Interviewer: The target is a DUF4326 domain-containing protein, or possibly one domain of it: MKPDITVVNKHHKAVGEYIGRGSPLGNPIPINNEIGDTRTVVIAKYKVWLDQKIADEDPVVCNELNRLAHIVMQDKPLRLVCYCKPQACHGDVIRAVLLKALKDLK

The starting nanobody, numbered sequentially like the target, is: QVQLQESGGGLVQAGGSLRLSCAASGSIEGMYALGWYRQAPGKQRELVAVIIVRRIDYADSVKGRFTISRDNAKNTVYLQMDSLRPEDTAVYYCNAEELFRKKGGYWGQGTQVTVSS

Co-folded model of the target and the binder:
């Protein structure tokens, strides 16, 4: 009944669902880490992108989100695997979207 | 994309039973919601029974008489209808919804249930 979704770093023996570059939910937005783009800005840009893909019912993004949600619906822990933790990352946005969508499971 | 096809409708006397089946062209295991709706002539489509993940709800008018169930291995949803009444006469529709991309959902074409007195 309580969703168990965590974002974990691949370098920490992470077993789970990869969400980094090259995956359907990987951050597609060009980022200049060295100049001008803070972590907060990068995450905010990703959130806008993800929200738009959901609103457009984009099949690639929505199918992957449904696949991830299915894991949680089976009462299994969902580990979203990336390379950015413990720092905040786009995985936190995905986690929040899934938790919001699944809160009506009662 | 999932296609749904209902079967099992027909003509039955009041007090009788029918079992409706809804065969899916793909997996139903990952669906957020699976349900049965019905529409009588001149009326709006109404919810009859729904499975939302693991919770089952029924319209008050059918509680105790109808039972929804699923068989994930067969990709099939069932509606067992007992103690049928003439007011249960309607076209019955199967519905499936994913958590994302919910707009419209997947609907079958319907199966007619006619209950005579």
């Amino acid at each position: 009944m309580k969703p168990d979704i965590t974002v974990v770093n691949k370098h920490h023996k992470a077993v789970g669902e990869y969400i980094g570059r090259g995956s359907p939910l990987g951050n597609p937005i060009p980022i200049n880490n060295e100049i001008g783009d803070t972590r907060t800005v990068v995450i905010a840009k990703y959130k806008v992108w993800l929200d738009q893909k959901i609103a457009d019912e984009d099949p690639v993004v929505c199918n992957e989100l449904n696949r991830l949600a299915h894991i949680v619906m089976q009462d299994k822990p969902l580990r979203l695997v990336c390379y950015c933790k413990p720092q905040a990352c786009h995985g936190d946005v995905i986690r929040a979207v899934l938790l919001k969508a699944l809160k009506d499971l009662k | 994309q999932v296609q749904l096809q209902e079967s099992g409708g027909g003509l039955v006397q009041a007090g009788g039973s029918l079992r409706l089946s809804c065969a899916a062209s793909g997996s139903i295991e990952g669906m957020y919601a699976l349900g049965w709706y019905r529409q009588a002539p001149g009326k709006q489509r109404e919810l009859v029974a729904v499975i939302i993940v693991r919770r089952i709800d029924y319209a008050d008018s059918v509680k105790g008489r109808f039972t929804i169930s699923r068989d994930n291995a067969k990709n099939t949803v069932y509606l067992q209808m007992d103690s049928l009444r003439p007011e249960d006469t309607a076209v019955y529709y199967c519905n499936a919804e994913e958590l994302f991309r919910k707009k419209g959902g997947y609907w079958g074409q319907g199966t007619q249930v006619t209950v005579s007195s």

Designer: All structures and binding effects here are inferred by computation, and none is measured.

Interviewer: The first step is Y32M+R55Y. Tyr32 in CDR1 rests against target Met73 and Leu105, while Arg55 in CDR2 touches target Lys106 and hydrogen-bonds to its backbone. What happens?

Designer: Predicted affinity is lower, so the starting design remains the baseline. No reliable binding arrangement emerges, and either mutation could be responsible.

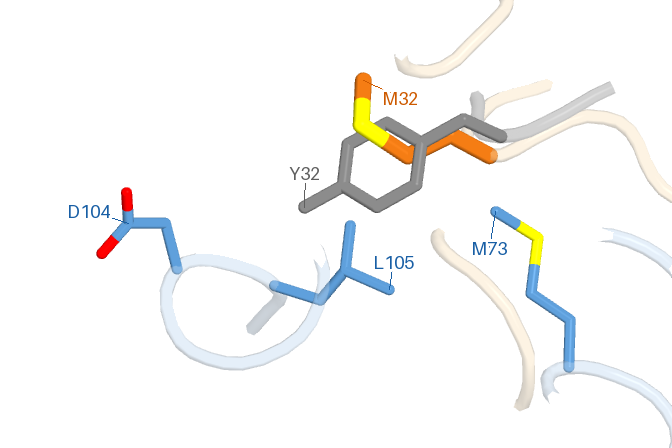
Y32M near target Met73 and Leu105, with the old side chain gray, the new one orange and target residues blue. Each close-up shows one of several predicted models, with close polar atoms joined by dashes; the discussion ignores those that don't recur across predictions.

Interviewer: What about L99K+R101N in CDR3? Leu99 meets target Ala101 and Leu102, and its backbone hydrogen-bonds to Asn66. Arg101 lies along target Glu57, Pro59 and Cys62 and hydrogen-bonds to Asn63.

Designer: The pair is inferior by the score, and its placement is uncertain. Putting a charge against nonpolar residues may be costly, as may shortening the arginine.

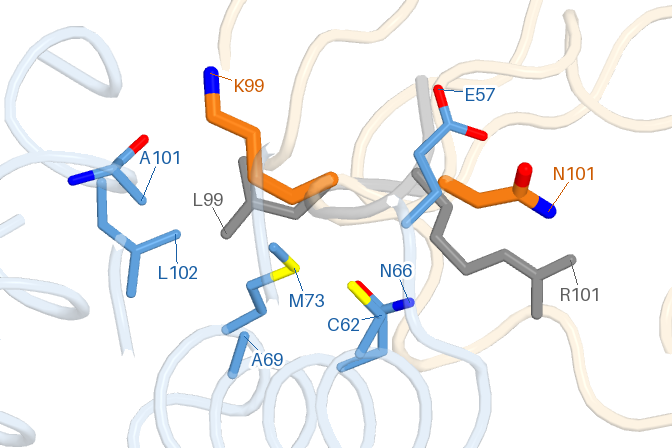
L99K+R101N with target residues including Glu57, Cys62, Ala101 and Leu102.

Interviewer: And Y32S alone, removing the ring beside target Met73 and Leu105?

Designer: Predicted affinity is higher, and this becomes the baseline. Ser32 touches only Leu105, which binder Ile52 and Leu99 now reach as Val53 leaves it. Target Glu57 loses its contact with binder Lys103 but gains a hydrogen bond from the Lys102 backbone. Perhaps the smaller residue lets the loops settle more comfortably.

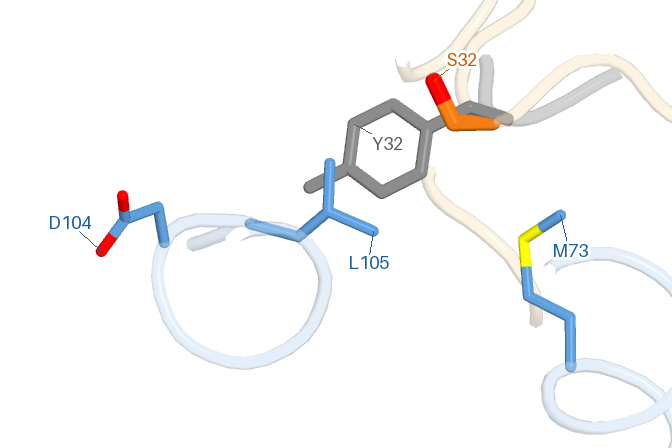
Y32S beside target Met73, Asp104 and Leu105.

Interviewer: Next is S32T+L99I+F100Y. Ser32 and Leu99 share target Leu105. Phe100 nestles among the target's helical residues Ile54, Cys62, Leu65, Asn66, Val97, Leu98 and Ala101, with a backbone hydrogen bond to Asn66.

Designer: Although the mutations look conservative, predicted affinity is much lower, and the complex cannot be modelled with confidence. The largely nonpolar pocket might reject a hydroxyl, but the altered branching at positions 32 and 99 could also matter.

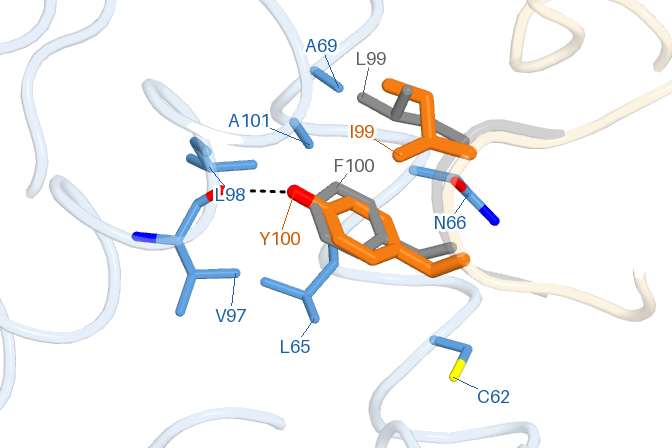
F100Y and L99I among target residues including Cys62, Leu65, Val97 and Leu98.

Interviewer: How does E98H fare? This CDR3 glutamate only grazes target Asn66.

Designer: It is inferior by the score. His98 makes fuller contact with Asn66 and binder Lys103 regains target Glu57, but binder Glu29 stops packing against target His70. Added contact evidently need not help; glutamate's particular reach and charge may suit this spot.

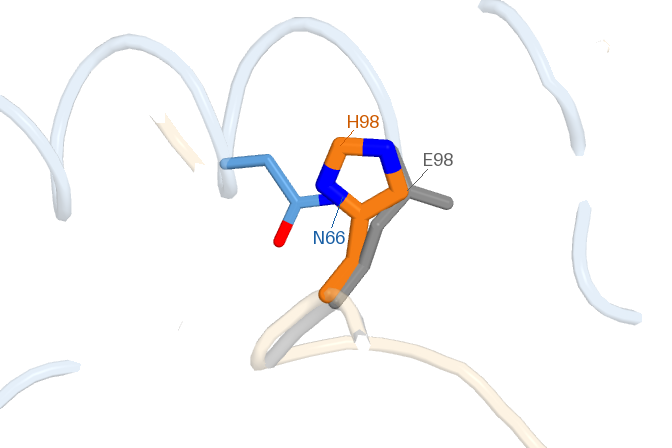
E98H next to target Asn66.

Interviewer: Take R54Y+L99Y+R101T. Arg54 forms a salt bridge with target Asp75 and a hydrogen bond to the Met73 backbone. Leu99 covers target Ala101, Leu102 and Leu105, and Arg101 contacts Pro59, Cys62 and Asn63.

Designer: The variant is far inferior by the score and has no dependable pose. Tyrosine cannot supply the salt bridge and may crowd position 99, while threonine lacks arginine's reach. Their effects cannot be separated.

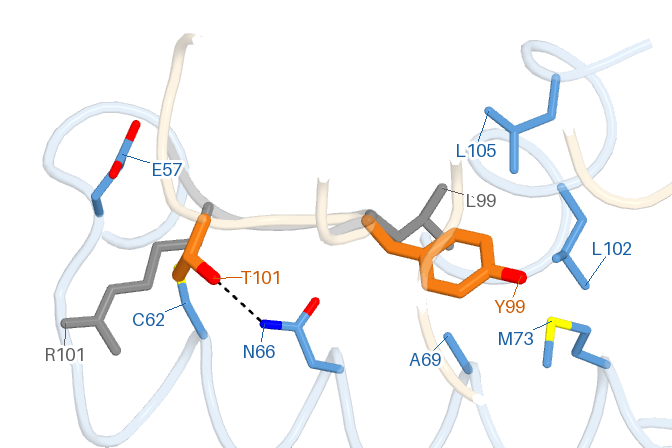
L99Y and R101T with target residues including Glu57, Cys62, Leu102 and Leu105.

Interviewer: What of L99Q+K103L? Leu99 has that same nonpolar patch, whereas Lys103 in CDR3 just brushes target Glu57.

Designer: Predicted affinity is far lower, with no trustworthy arrangement to inspect. A polar amide may suit the patch poorly, though removing a positive charge near Glu57 could contribute.

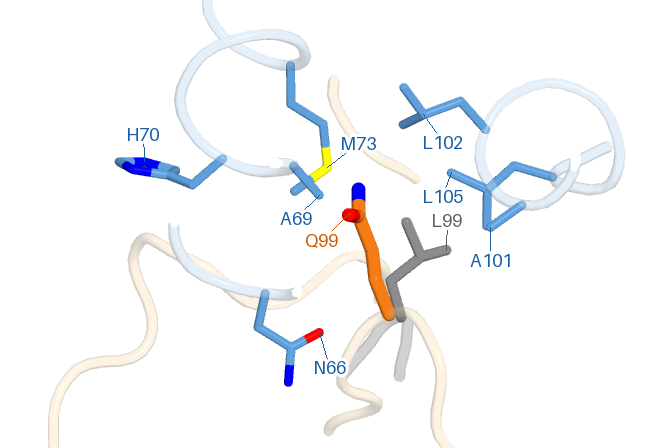
L99Q laid onto the earlier design's pose, near target Ala101, Leu102 and Leu105.

Interviewer: Then comes R54L+F100S+R101V, replacing the partner of target Asp75, the ring in the pocket and the arginine bonded to target Asn63.

Designer: This is far inferior by the score, and where it sits is unresolved. Serine would leave much of the pocket empty, and neither leucine nor valine can make arginine's polar bonds. Any of these losses might contribute.

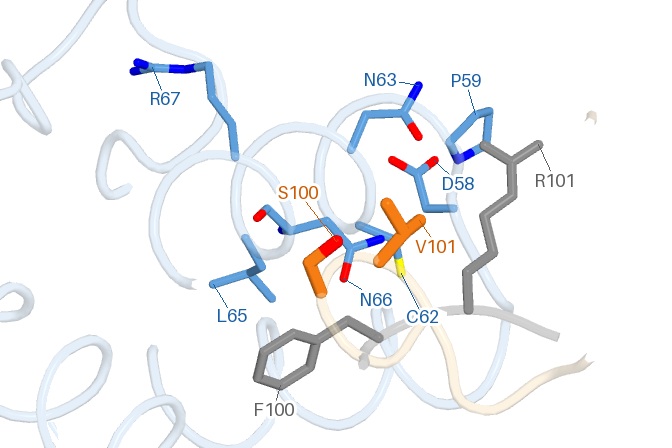
F100S and R101V laid onto the earlier design's pose, near target Pro59, Cys62, Leu65 and Asn66.

Interviewer: Consider G30V+I52V+R54K. Gly30 in CDR1 skims target His70 and Met73. In CDR2, Ile52 touches target Leu105, and Arg54 bonds to Asp75 and the Met73 backbone.

Designer: Together they give higher predicted affinity, and all three join the baseline. Val30 rests on His70, Val52 has no consistent partner, and Lys54 keeps the salt bridge without the backbone bond. Binder Arg55 also stops packing against target Lys106. Covering His70 while preserving the charge pair may outweigh those losses, but no single mutation can be credited.

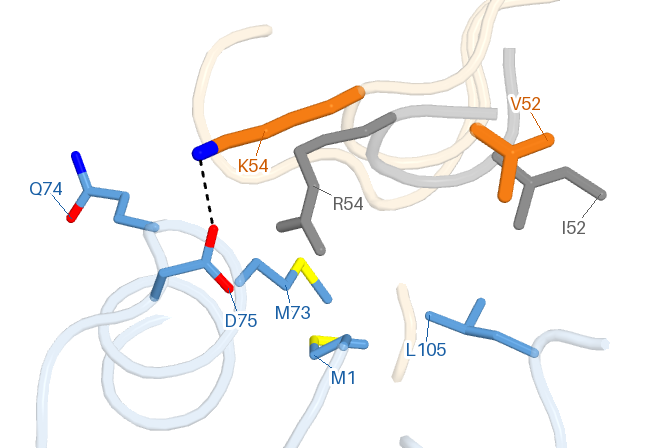
R54K and I52V near target Met73, Asp75 and Leu105.

Interviewer: What does R101N do by itself, given the arginine's contacts with target Glu57, Pro59, Cys62 and Asn63?

Designer: It leaves predicted affinity lower. Asn101 only grazes Glu57 and Asn66, and the Asn63 hydrogen bond is gone. Binder Leu99 also loses a contact with target Met73, and binder Lys102 its backbone bond to Glu57. A long side chain seems necessary to span this surface.

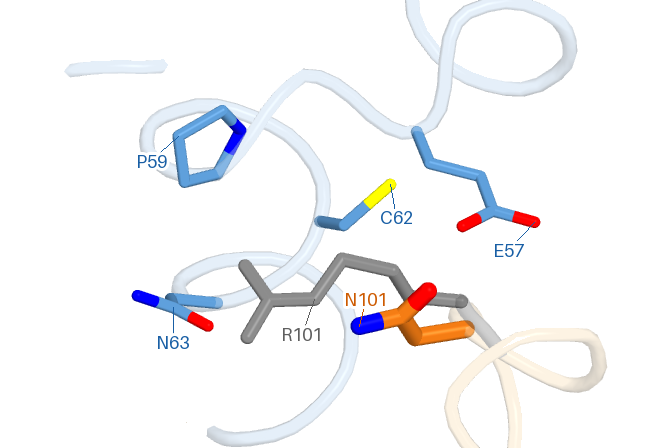
R101N facing target Glu57, Pro59, Cys62 and Asn63.

Interviewer: And E29D in CDR1? Glu29 leans on target His70 and hydrogen-bonds to it through its own backbone.

Designer: Predicted affinity is essentially unchanged, so Glu29 stays. Asp29 keeps both interactions and adds another hydrogen bond to His70, with no evident benefit. Either acid appears to fit.

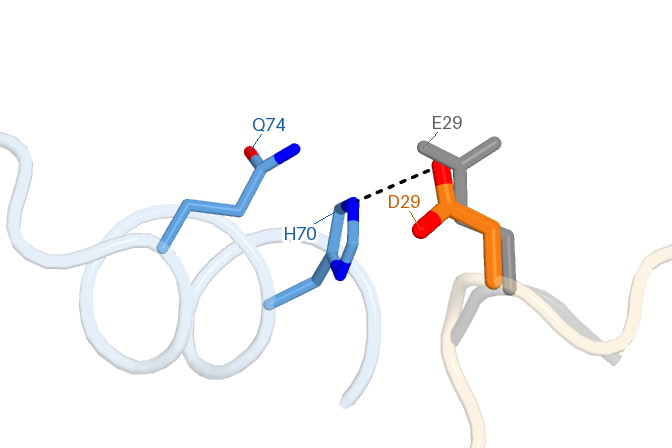
E29D beside target His70 and Gln74.

Interviewer: Now A33N+K102P. Ala33 in CDR1 has no lasting contact, and Lys102 in CDR3 bonds through its backbone to target Glu57.

Designer: The pair is superior by the score and is carried forward. Asn33 just brushes target Leu105, and Pro102 gives up the bond, only grazing Glu57. Binder Val52 gains target Leu105 and Glu98 gains Asn66, while Leu99 loses Met73. Proline may stiffen CDR3 in a useful shape, though Asn33 could be responsible instead.

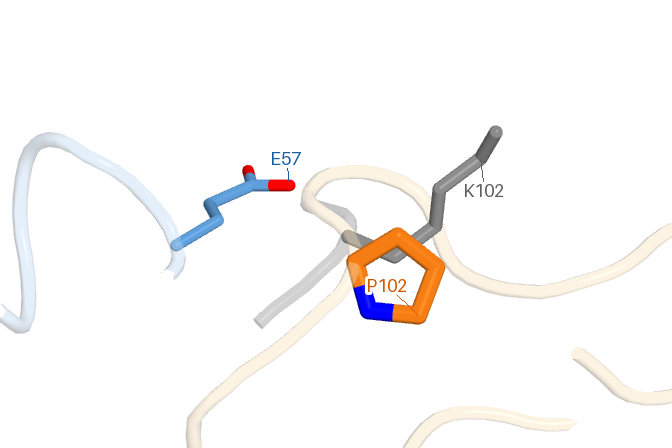
K102P next to target Glu57.

Interviewer: How about V30Y+V52I+E98D? Val30 touches target His70, Val52 sits against Leu105 and Lys106, and Glu98 meets Asn66.

Designer: Predicted affinity is much lower. Tyr30 spreads over target Asn66, Arg67 and His70, and Asp98 adds a hydrogen bond to Asn66. However, Ile52 has no stable contact, and binder Glu29 no longer packs against His70. The gains may come at the expense of the overall fit.

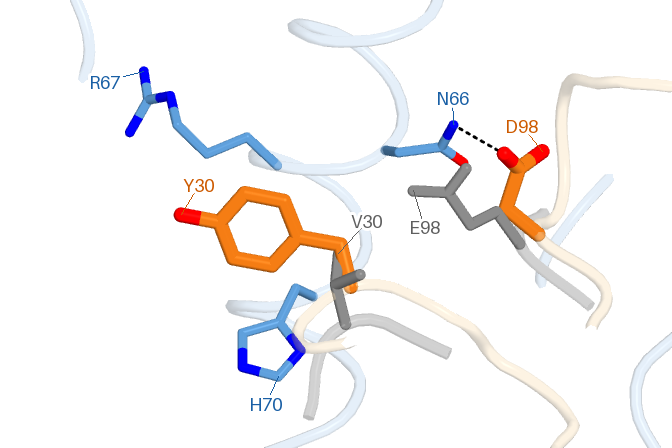
V30Y and E98D with target Asn66, Arg67 and His70.

Interviewer: What about E98D alone, shortening the acid against target Asn66?

Designer: That is far inferior by the score. Asp98 still touches Asn66, and binder Leu99 even regains target Met73, so the contacts don't explain it. With histidine also disfavored, the position seems to need glutamate's length and charge together.

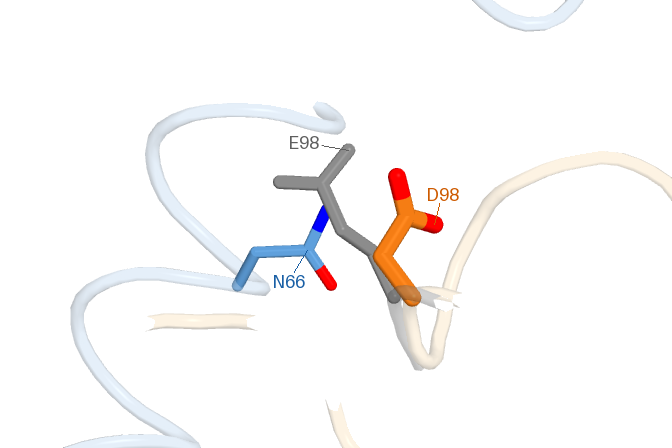
E98D beside target Asn66.

Interviewer: And V30Y+E98D, changing the residues on target His70 and Asn66 while keeping Val52?

Designer: Again, predicted affinity is far lower than the baseline's. Tyr30 reaches Asn66, Arg67 and His70, Asp98 hydrogen-bonds to Asn66, and binder Ser32 and Leu99 gain target Met73. But binder Glu29 loses its hold on His70, and Val52 leaves target Leu105. Since E98D alone is so costly, it could account for much of this.

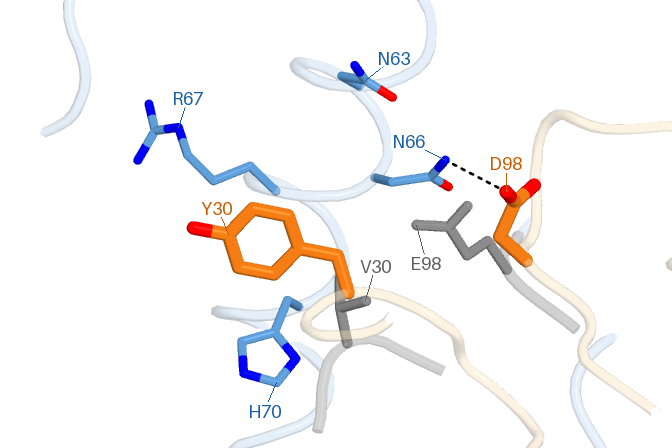
V30Y+E98D near target Asn63, Asn66, Arg67 and His70.

Interviewer: What happens with V53T in CDR2, where valine lies against target Met1 and Met73?

Designer: The result is far inferior by the score. Thr53 keeps Met73 but loses Met1. Threonine is nearly valine's shape, so the likely trouble is a hydroxyl replacing a methyl beside nonpolar methionines.

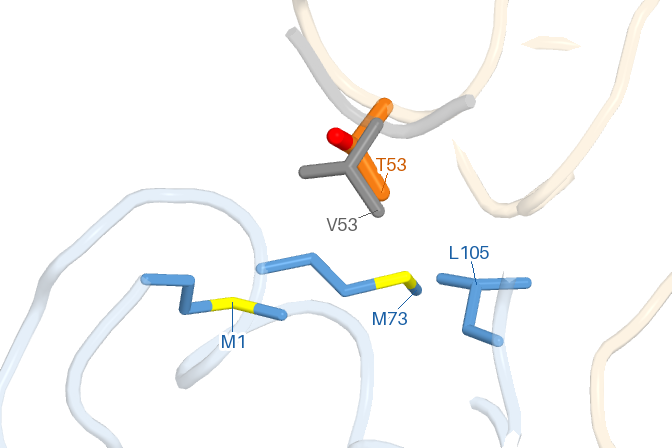
V53T with target Met1, Met73 and Leu105.

Interviewer: And V30Y+V52I, enlarging the valine on target His70 and the one on Leu105 and Lys106, with Glu98 retained?

Designer: Predicted affinity is lower, though by less than when E98D is included. Tyr30 touches only His70, and Ile52 only Leu105. Binder Glu29 gains a hydrogen bond to His70 and Leu99 reaches target Met73, but Glu98 leaves target Asn66 and Lys103 loses its backbone bond to Glu57. The extra bulk may shift CDR3, although neither mutation is isolated.

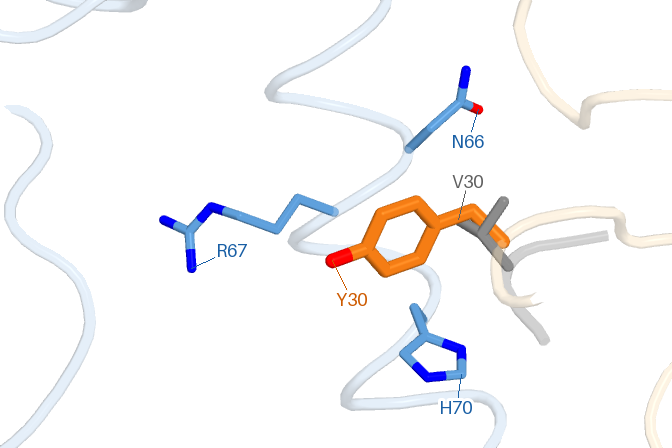
V30Y near target Asn66, Arg67 and His70.

Interviewer: Which design is best overall?

Designer: The baseline carrying G30V+Y32S+A33N+I52V+R54K+K102P. Its predicted affinity is much higher than the starting design's, and its modelled interface is moderately confident.

Its sequence is: QVQLQESGGGLVQAGGSLRLSCAASGSIEVMSNLGWYRQAPGKQRELVAVIVVKRIDYADSVKGRFTISRDNAKNTVYLQMDSLRPEDTAVYYCNAEELFRPKGGYWGQGTQVTVSS

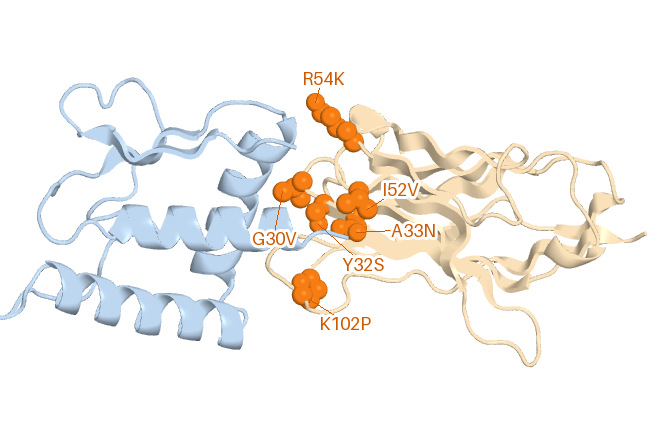
The final complex, with the target pale blue, the binder pale orange and side chains that differ from the start as orange spheres.

Interviewer: So what does this target want from a binder?

Designer: The predictions favor a nonpolar CDR3 center with long, charged neighbors. Binder Phe100 fills the pocket between the target's helices, Leu99 covers target Ala101, Leu102 and Leu105, and both backbones bond to target Asn66. Every variant replacing either residue fares worse, though always with other mutations present. The evidence is more direct for keeping binder Glu98 beside target Asn66 and Arg101 reaching to Asn63.

In CDR2, they favor nonpolar Val53 against the target's methionines and a positive residue at 54 facing target Asp75, with Arg55 bonding to the target's Lys106 backbone. In CDR1, they favor a small Ser32 by target Leu105 and accept either acid at 29 beside target His70. Binder Val30, Val52, Asn33 and Pro102 are supported only in combination.

The predictions argue against shortening binder residues 98 or 101, adding a hydroxyl at 53, or enlarging 30 and 52 together. Even a conservative mutation can be costly here, and an extra contact is no guarantee of higher predicted affinity.